A tyrosine on a β-strand, offering both an aromatic face and a hydroxyl group, is the landmark of this site on coenzyme PQQ synthesis protein D from Nitrospirota. The binder is a 114-residue nanobody (VHH), numbered sequentially rather than by an antibody scheme. All structures and binding outcomes here are computational predictions, not experimental measurements.

Target sequence: MAADDFIVTLSNQEACMSHAVQVSKEDLMSLSLLVPKQRQDVHSTMLDWESVVLNLSTGRYYTLNPVGALIWNQCQGDRSLAEILESVCREFDVPADQAHRDLMELMRHLEEEGLLHIERR

Starting nanobody: QVQLVETGGGLVQPGGSLRLSCTASGFSSNAHFMTWYRQAPGKQRELVAVIFFANDKTNYTDSVRGRFTISRDNTKNMVYLQMNSLKPEDTAVYYCNVGPNSSWGQGTQVTVSS

Structure prediction before any mutation:
């Protein structure tokens, strides 16, 4: 039980040249209250724009593609999910509503696997 | 195809020492770390130690911290686990792994018994 693969891919290749508001104002406000932080017993490294994340408590490890790695590296307890969503849309060719859904699904999976904690502020 | 061979296990008295060796071959150039896991009878496999290739940083499960040391020989594709101050609860089959990778070797049995 040591090598589970946990990959989240944002597959839409459309350009995100400007942040089109396809995420409701209410959803953006909710995201601004959520601050993810990697747990202390989790370690990660990056190679070739992908990250490998190891849960030291369970011994399971996970791979994250470049989008997931960008998100993961910002989960330091100093930014909201709204700020992280903006960075995803700035750096990758993805519609904002798709990025929002995929971000929330990734956050749910990472929290379920004990890799981060989401603080509400 | 990754091939993992663990050696160095055996029977030892409490307080004794053993040095485990792991030879890895066929591993991907994308390998990030090497780990030791162990599995005691009737229990799930658990992480014991990790060494990260990028910076040689190490970490350990709490039950072995201060007693076990993971190290590697970067010239021989070998990883070691030095086990000191062994206790009966360290009795298990020990496995190495080169992560990420889902295949396993046969492991090496460590038995700590008076």
């Amino acid at each position: 039980m040591a090598a589970d693969d946990f990959i989240v891919t944002l597959s839409n290749q459309e350009a995100c040249m400007s942040h089109a508001v396809q995420v409701s104002k209410e959803d953006l406000m909710s995201l601004s209250l959520l601050v993810p932080k990697q747990r202390q017993d989790v370690h990660s490294t990056m190679l070739d724009w992908e990250s490998v994340v190891l849960n030291l408590s369970t011994g399971r490890y996970y791979t994250l593609n470049p989008v997931g790695a960008l998100i993961w590296n910002q989960c330091q307890g100093d930014r909201s999910l709204a700020e992280i969503l903006e960075s995803v849309c700035r750096e990758f060719d993805v519609p904002a509503d798709q990025a929002h859904r995929d971000l929330m699904e990734l956050m749910r999976h990472l929290e379920e696997e004990g890799l981060l904690h989401i603080e509400r502020r | 195809q990754v091939q993992l061979v663990e050696t160095g296990g055996g029977l030892v008295q409490p307080g004794g020492s053993l040095r485990l060796s792991c030879t890895a071959s066929g591993f991907s150039s994308n390998a990030h770390f090497m780990t030791w896991y162990r599995q005691a009878p009737g229990k799930q496999r658990e992480l014991v130690a990790v060494i990260f290739f990028a910076n040689d940083k190490t970490n350990y499960t709490d039950s072995v911290r201060g007693r076990f040391t993971i190290s590697r020989d970067n010239t021989k594709n070998m990883v070691y686990l030095q086990m000191n101050s062994l206790k009966p609860e360290d009795t298990a089959v020990y496995y190495c792994n080169v992560g990420p990778n889902s295949s396993w070797g046969q492991g090496t049995q460590v038995t700590v018994s008076s």

In the starting model, target Tyr61 lies against binder Phe33 (CDR1) and Pro100 (CDR3) and forms hydrogen bonds with binder Asn97 and the backbone of Asn101. Binder His32 hydrogen-bonds to target Thr45, while CDR2 covers target His43, Thr45, Leu54 and Leu56. From the framework, binder Tyr37 and Leu47 meet target Gly59. Replacements always refer to the binder. Each variant is built on and compared with the template, the best design so far, and its replacements are kept only if it is favored.

The first variant combines Phe33His in CDR1 with Ser102Thr in CDR3. Phe33 rests on target Val52 and Tyr61, whereas Ser102 only grazes target Ala3. The pair is expected to reduce affinity, and no reliable binding geometry emerges. A polar imidazole may suit these nonpolar surfaces poorly, though the two effects cannot be separated.

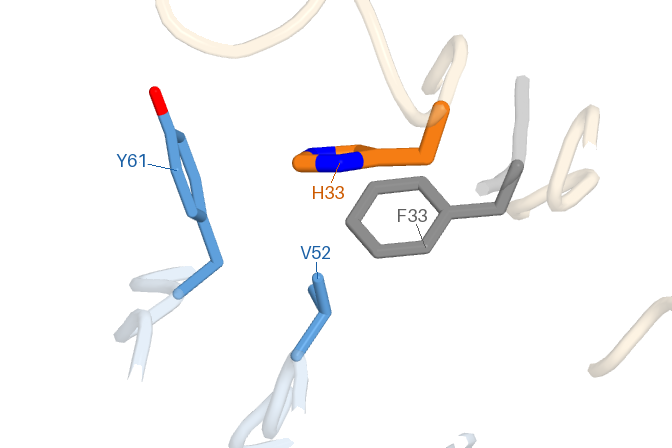
Phe33His beside target Val52 and Tyr61, with the old side chain in gray, the new one in orange and target residues in blue. These views use one predicted model apiece and draw its polar contacts as dashes; the description keeps to bonds found in a majority of the models.

Pro100Leu and Asn101Arg alter adjacent CDR3 positions. The proline contacts target Val52, Tyr61 and Thr63, and the asparagine bonds to Tyr61 through its backbone. The calculation disfavors this variant and cannot place it with confidence. Losing the rigid proline, or adding a long cationic side chain, could disturb the loop's fit.

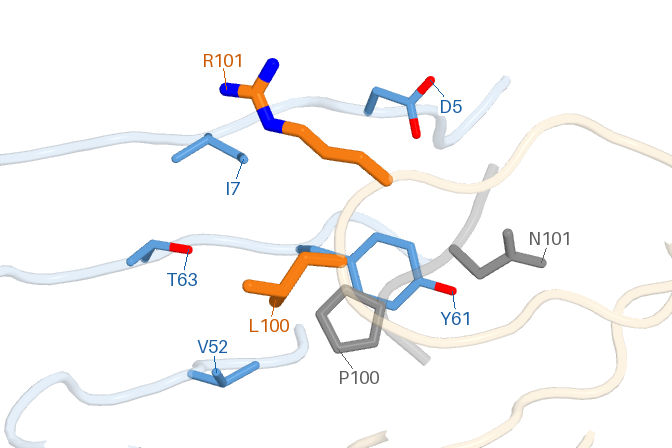
Pro100Leu and Asn101Arg with target Val52, Tyr61, Thr63 and nearby residues.

Phe33Tyr adds a hydroxyl to the ring facing target Val52 and Tyr61, and Asn101Gly removes the side chain from the residue whose backbone bonds to Tyr61. Affinity is expected to fall. With no dependable model of the complex, a poorly accommodated hydroxyl and a floppier CDR3 are both plausible causes.

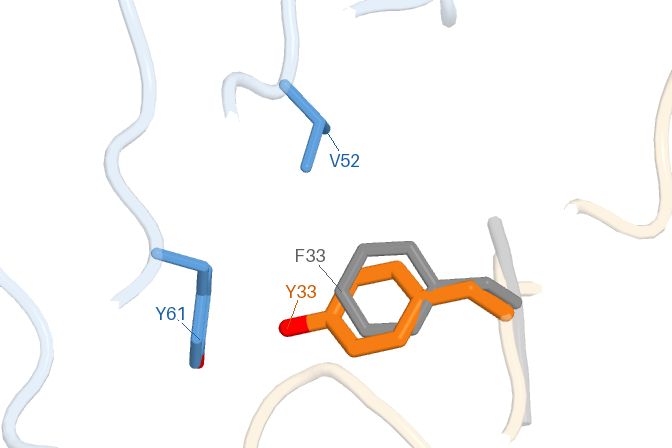
Phe33Tyr near target Val52 and Tyr61.

In CDR2, Phe52Tyr modifies a ring that lies across target His43, Thr45 and Leu54. This replacement is disfavored by the calculation, which leaves the binder's position uncertain. The site may have no room for a longer aromatic side chain.

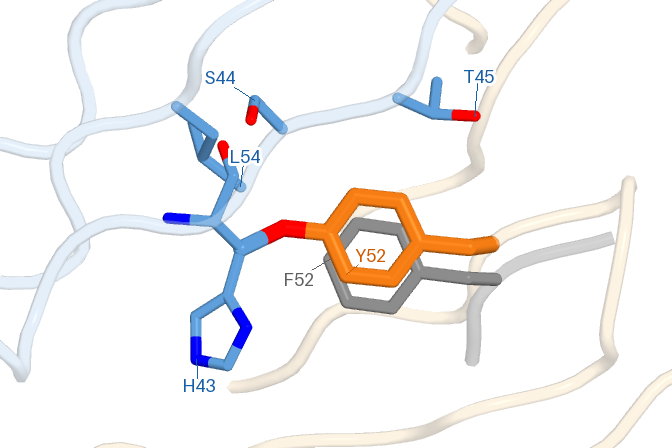
Phe52Tyr with target His43, Ser44, Thr45 and Leu54.

Phe52His puts a smaller, polar ring in place of the one touching those same target residues, His43, Thr45 and Leu54. It is expected to reduce affinity and yields no well-defined complex. Imidazole may give up nonpolar contact without finding a suitable hydrogen bond in return.

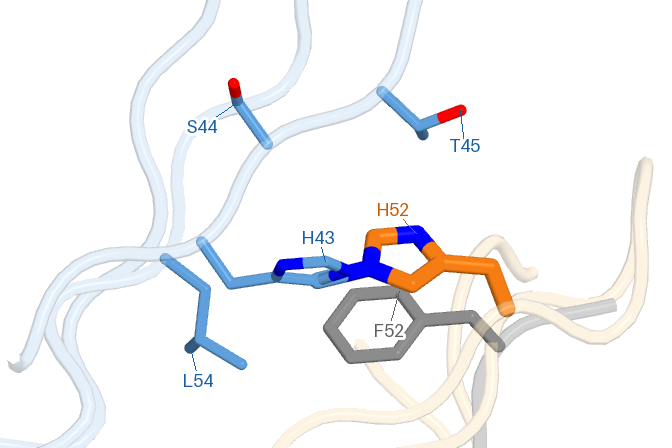
Phe52His with target His43, Ser44, Thr45 and Leu54.

Asn97Arg replaces a short amide at the base of CDR3 that hydrogen-bonds to target Tyr61. The calculation disfavors the variant. Its docking is unresolved, but arginine is plausibly too long to reproduce the bond in the space available.

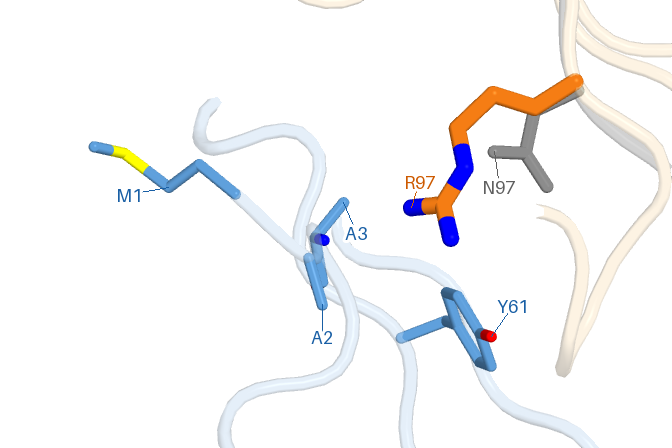
Asn97Arg with target Met1, Ala2, Ala3 and Tyr61.

Phe33Leu is paired with Gly99Asp. The phenylalanine contacts target Val52 and Tyr61, and the CDR3 glycine just brushes Tyr61. Together the replacements are expected to reduce affinity, and no trustworthy arrangement is found. A carboxylate beside the tyrosine ring could be costly, but this pair alone does not show which replacement is responsible.

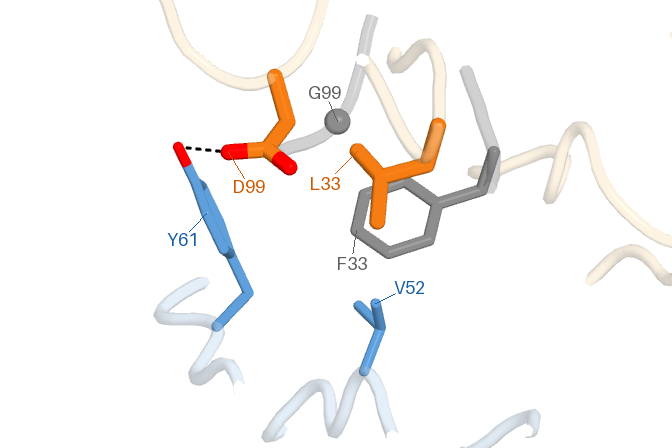
Phe33Leu and Gly99Asp near target Val52 and Tyr61.

Asn30Gln lengthens a CDR1 residue at the fringe of target Leu47 and Asp48, while Phe52Asp exchanges the ring over target His43, Thr45 and Leu54 for a short acid. The calculation favors this variant, which becomes the template. Gln30 remains marginal, but Asp52 lies against His43 and hydrogen-bonds to it. Elsewhere, binder Phe33 gains contact with target Thr45 and Leu54, binder Thr35 bonds to Tyr61, and the backbone bond from binder Asn101 is lost. A carboxylate is a natural partner for histidine, making Asp52 the likelier contributor, although it is not tested alone.

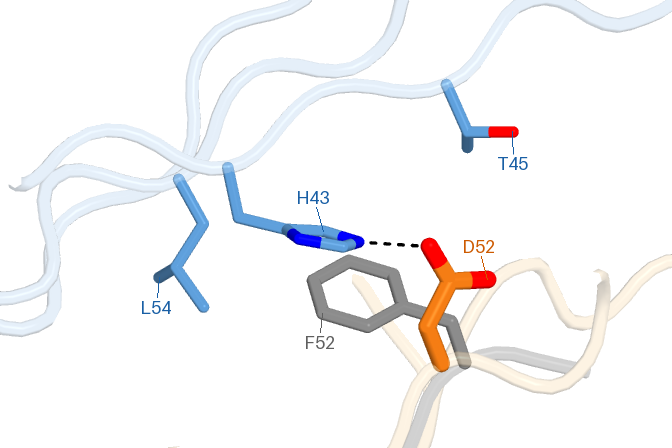
Phe52Asp with target His43, Thr45 and Leu54.

Ser29Phe enlarges a CDR1 residue that has no persistent contact with the target, and Gly99Asp again introduces an acid where glycine skims target Tyr61. A large drop in affinity is expected, with no credible placement of the binder. Asp99 is shared with an earlier disfavored variant, which casts suspicion on it, but Phe29 could also distort CDR1.

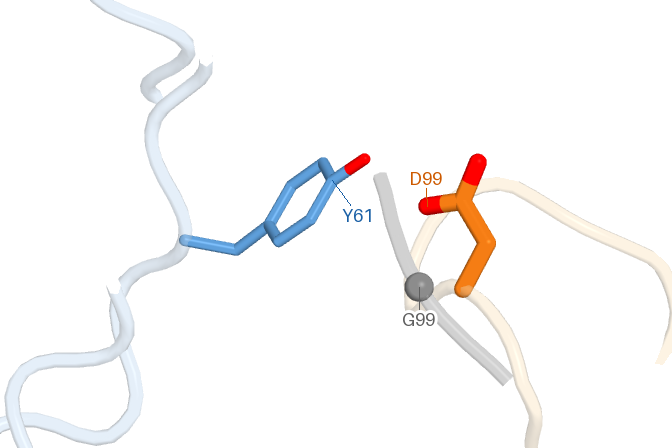
Gly99Asp beside target Tyr61.

Asn97Glu and Gly99Asn change CDR3 residues that, in this template, both make only glancing contact with target Tyr61. The combination is disfavored by the calculation and produces no settled complex. Larger polar groups here might shed water on binding without finding partners to compensate.

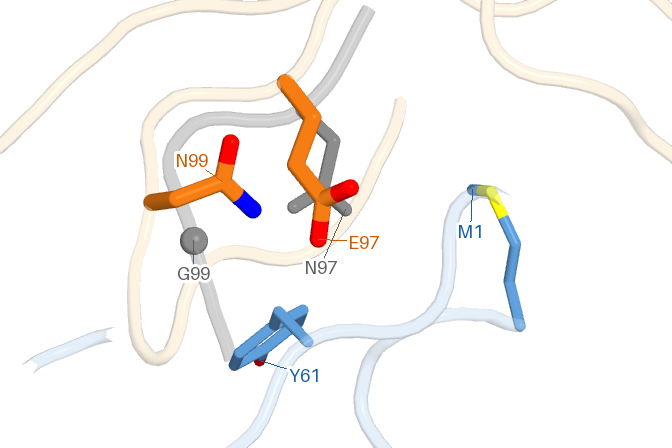
Asn97Glu and Gly99Asn with target Met1 and Tyr61.

Asp52Thr substitutes a neutral, branched side chain for the carboxylate that contacts and hydrogen-bonds to target His43. It is expected to reduce affinity, and the binding mode becomes uncertain. Since nothing else changes, the result suggests that small size and polarity are insufficient, and that the charge or geometry of aspartate matters.

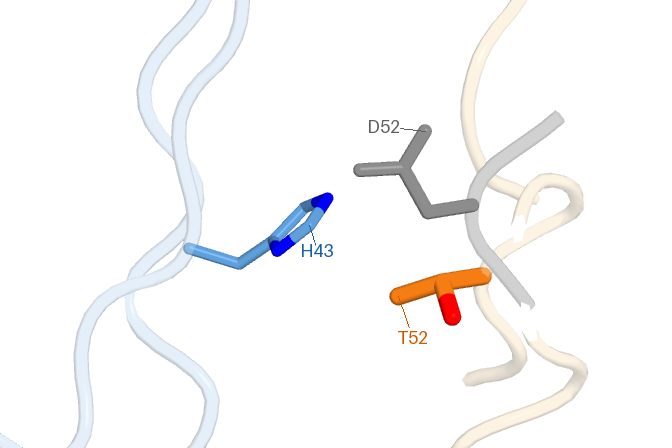
Asp52Thr beside target His43.

His32Ile and Phe33Leu make neighboring CDR1 positions aliphatic. In the template, His32 touches target Thr45, Leu47 and Val52, and Phe33 spans target His43, Thr45, Val52, Leu54 and Tyr61. The pair is expected to enhance affinity and is carried forward as the template. Ile32 keeps the histidine's partners, while Leu33 retains His43, Thr45 and Tyr61. Isoleucine plausibly suits the leucine and valine it faces, and the smaller Leu33 may let the surfaces sit together more comfortably. Leu33 was disfavored earlier alongside Asp99 on a different template, so context evidently matters.

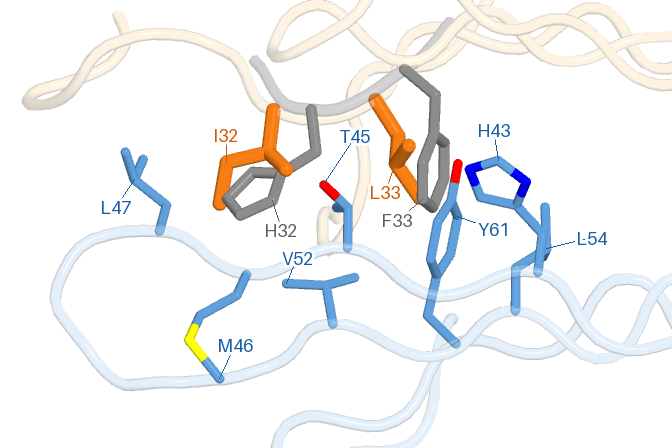
His32Ile and Phe33Leu with target His43, Thr45, Leu47, Val52, Leu54, Tyr61 and the adjacent Met46.

Leu33Arg and Gly99Trp place large side chains where leucine meets target His43, Thr45 and Tyr61 and glycine lightly touches Tyr61. The calculation strongly disfavors the variant and gives it no dependable orientation. Burial of a positive charge, crowding by the indole, or both may be responsible.

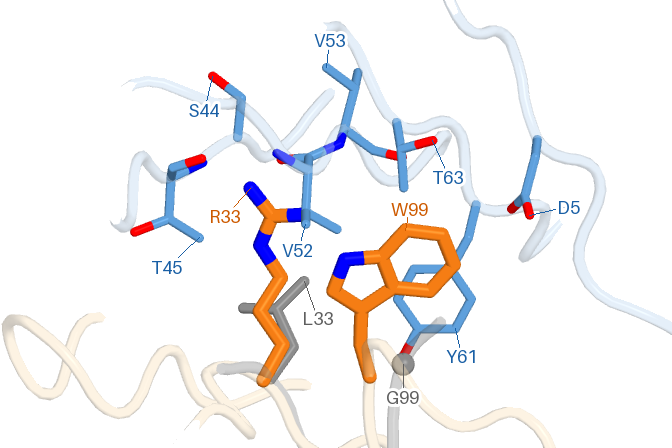
Leu33Arg and Gly99Trp, overlaid on the template's pose, with target residues including Thr45, Val52, Tyr61 and Thr63.

Leu33Asp alone puts an acid of similar shape in place of the leucine against target His43, Thr45 and Tyr61. It is expected to reduce affinity sharply, and no convincing complex forms in the model. Although His43 is close, this position probably needs a nonpolar side chain, as a carboxylate is costly to strip of water.

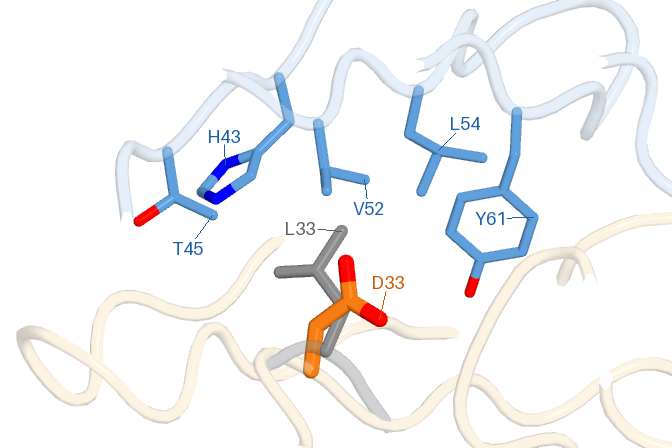
Leu33Asp, overlaid on the template's pose, with target His43, Thr45, Val52, Leu54 and Tyr61.

Thr35Asn changes the CDR1 residue that hydrogen-bonds to target Tyr61. The replacement is disfavored by the calculation. Asn35 also bonds to Tyr61, so the contacts do not explain the difference. Threonine's greater preference for β-strands is one possibility.

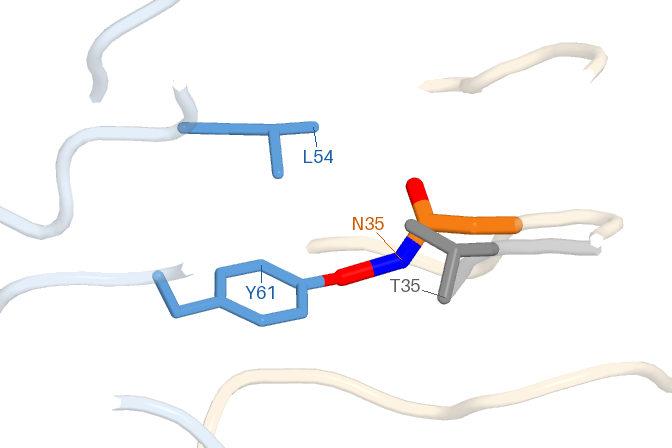
Thr35Asn with target Leu54 and Tyr61.

Ala54Trp in CDR2 accompanies Gly99Glu in CDR3. The original residues make only faint contact, with target Thr45 and Tyr61 respectively. This variant is expected to reduce affinity substantially. Glu99 lies against Tyr61 and hydrogen-bonds to it, Trp54 grazes target Leu47, and binder Val50 reaches target His43. However, binder Ile32 and Leu33 both lose target Thr45, and Thr35 loses its bond to Tyr61. The new contacts apparently fail to make up for the disturbance to CDR1, which either replacement could cause.

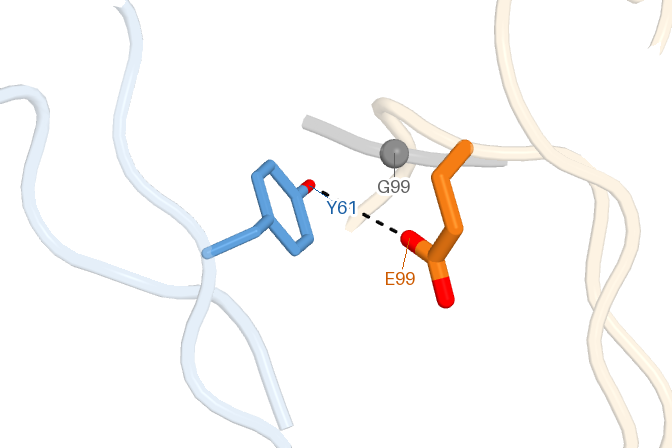
Gly99Glu beside target Tyr61.

Leu33Phe restores the starting residue where leucine contacts target His43, Thr45 and Tyr61. The calculation disfavors it by a wide margin. The ring instead meets target Val52 and Leu54, and other contacts disappear: binder Leu47 with target Leu54, binder Pro100 with target Thr63, and binder Trp104 with target Met1. This isolates a preference for leucine in the present template, probably because the larger ring shifts the binder's seating.

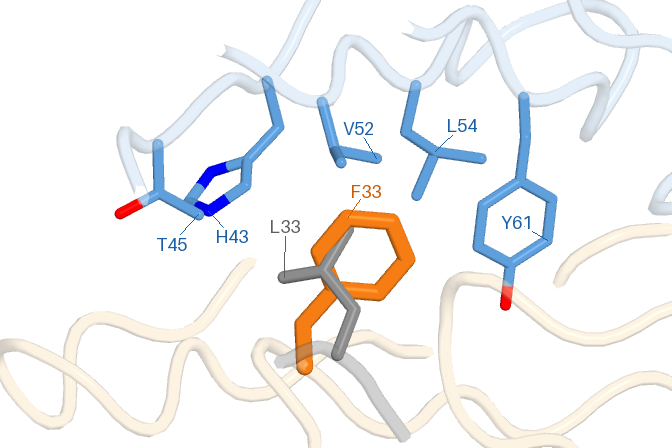
Leu33Phe with target His43, Thr45, Val52, Leu54 and Tyr61.

Gly99Ile adds a branched hydrocarbon side chain where glycine scarcely reaches target Tyr61. It is expected to enhance affinity, and the variant becomes the template. Ile99 rests against Tyr61, and the backbone bond from binder Asn101 to that tyrosine returns. In exchange, binder Leu33 and Thr35 lose their interactions with Tyr61, and Pro100 leaves target Val52. A moderately sized nonpolar group probably complements the ring and may also stiffen CDR3, consistent with the disfavored pairs that carried Asp, Asn, Glu or the much larger Trp here.

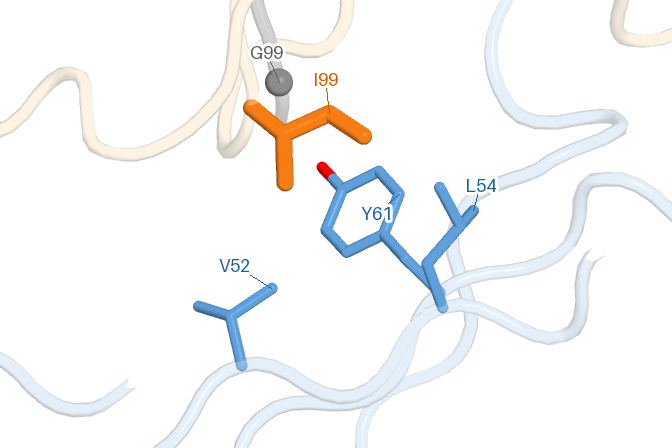
Gly99Ile with target Val52, Leu54 and Tyr61.

This variant is the best overall, carrying Asn30Gln, His32Ile, Phe33Leu, Phe52Asp and Gly99Ile. The calculation strongly favors it over the starting nanobody, although confidence in its modelled interface is only moderate.

Final nanobody: QVQLVETGGGLVQPGGSLRLSCTASGFSSQAILMTWYRQAPGKQRELVAVIDFANDKTNYTDSVRGRFTISRDNTKNMVYLQMNSLKPEDTAVYYCNVIPNSSWGQGTQVTVSS

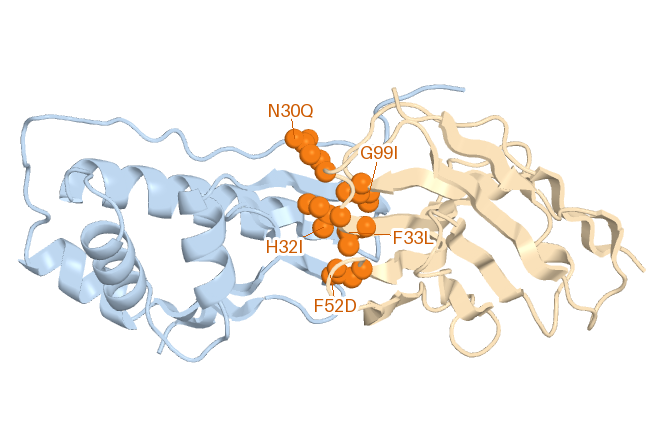
The whole final complex, with the target in pale blue, the binder in pale orange and side chains that differ from the start as orange spheres.

For this target, the predictions favor compact nonpolar side chains along the strands, with an acid placed at the histidine. Target Tyr61 is covered by binder Ile99 and Pro100 and bonds to the backbone of Asn101. Target Thr45, Leu47 and Val52 accept isoleucine at binder position 32, while position 33 prefers leucine against His43 and Thr45. Aspartate suits position 52, where it hydrogen-bonds to both His43 and Thr45 in the final model. Unvaried binder residues complete the interface: Tyr37 bonds to the backbone of target Gly59, Asn59 bonds to target His43, and Leu47 and Val50 meet target Leu54.

The predictions argue against charge at binder position 33, or phenylalanine there once Ile32 and Asp52 are present. They also disfavor rings or threonine at 52, asparagine at 35 and arginine at 97. Polar or very bulky residues at 99, and changes to Pro100 and Asn101, are best treated with caution, though that evidence comes only from paired replacements.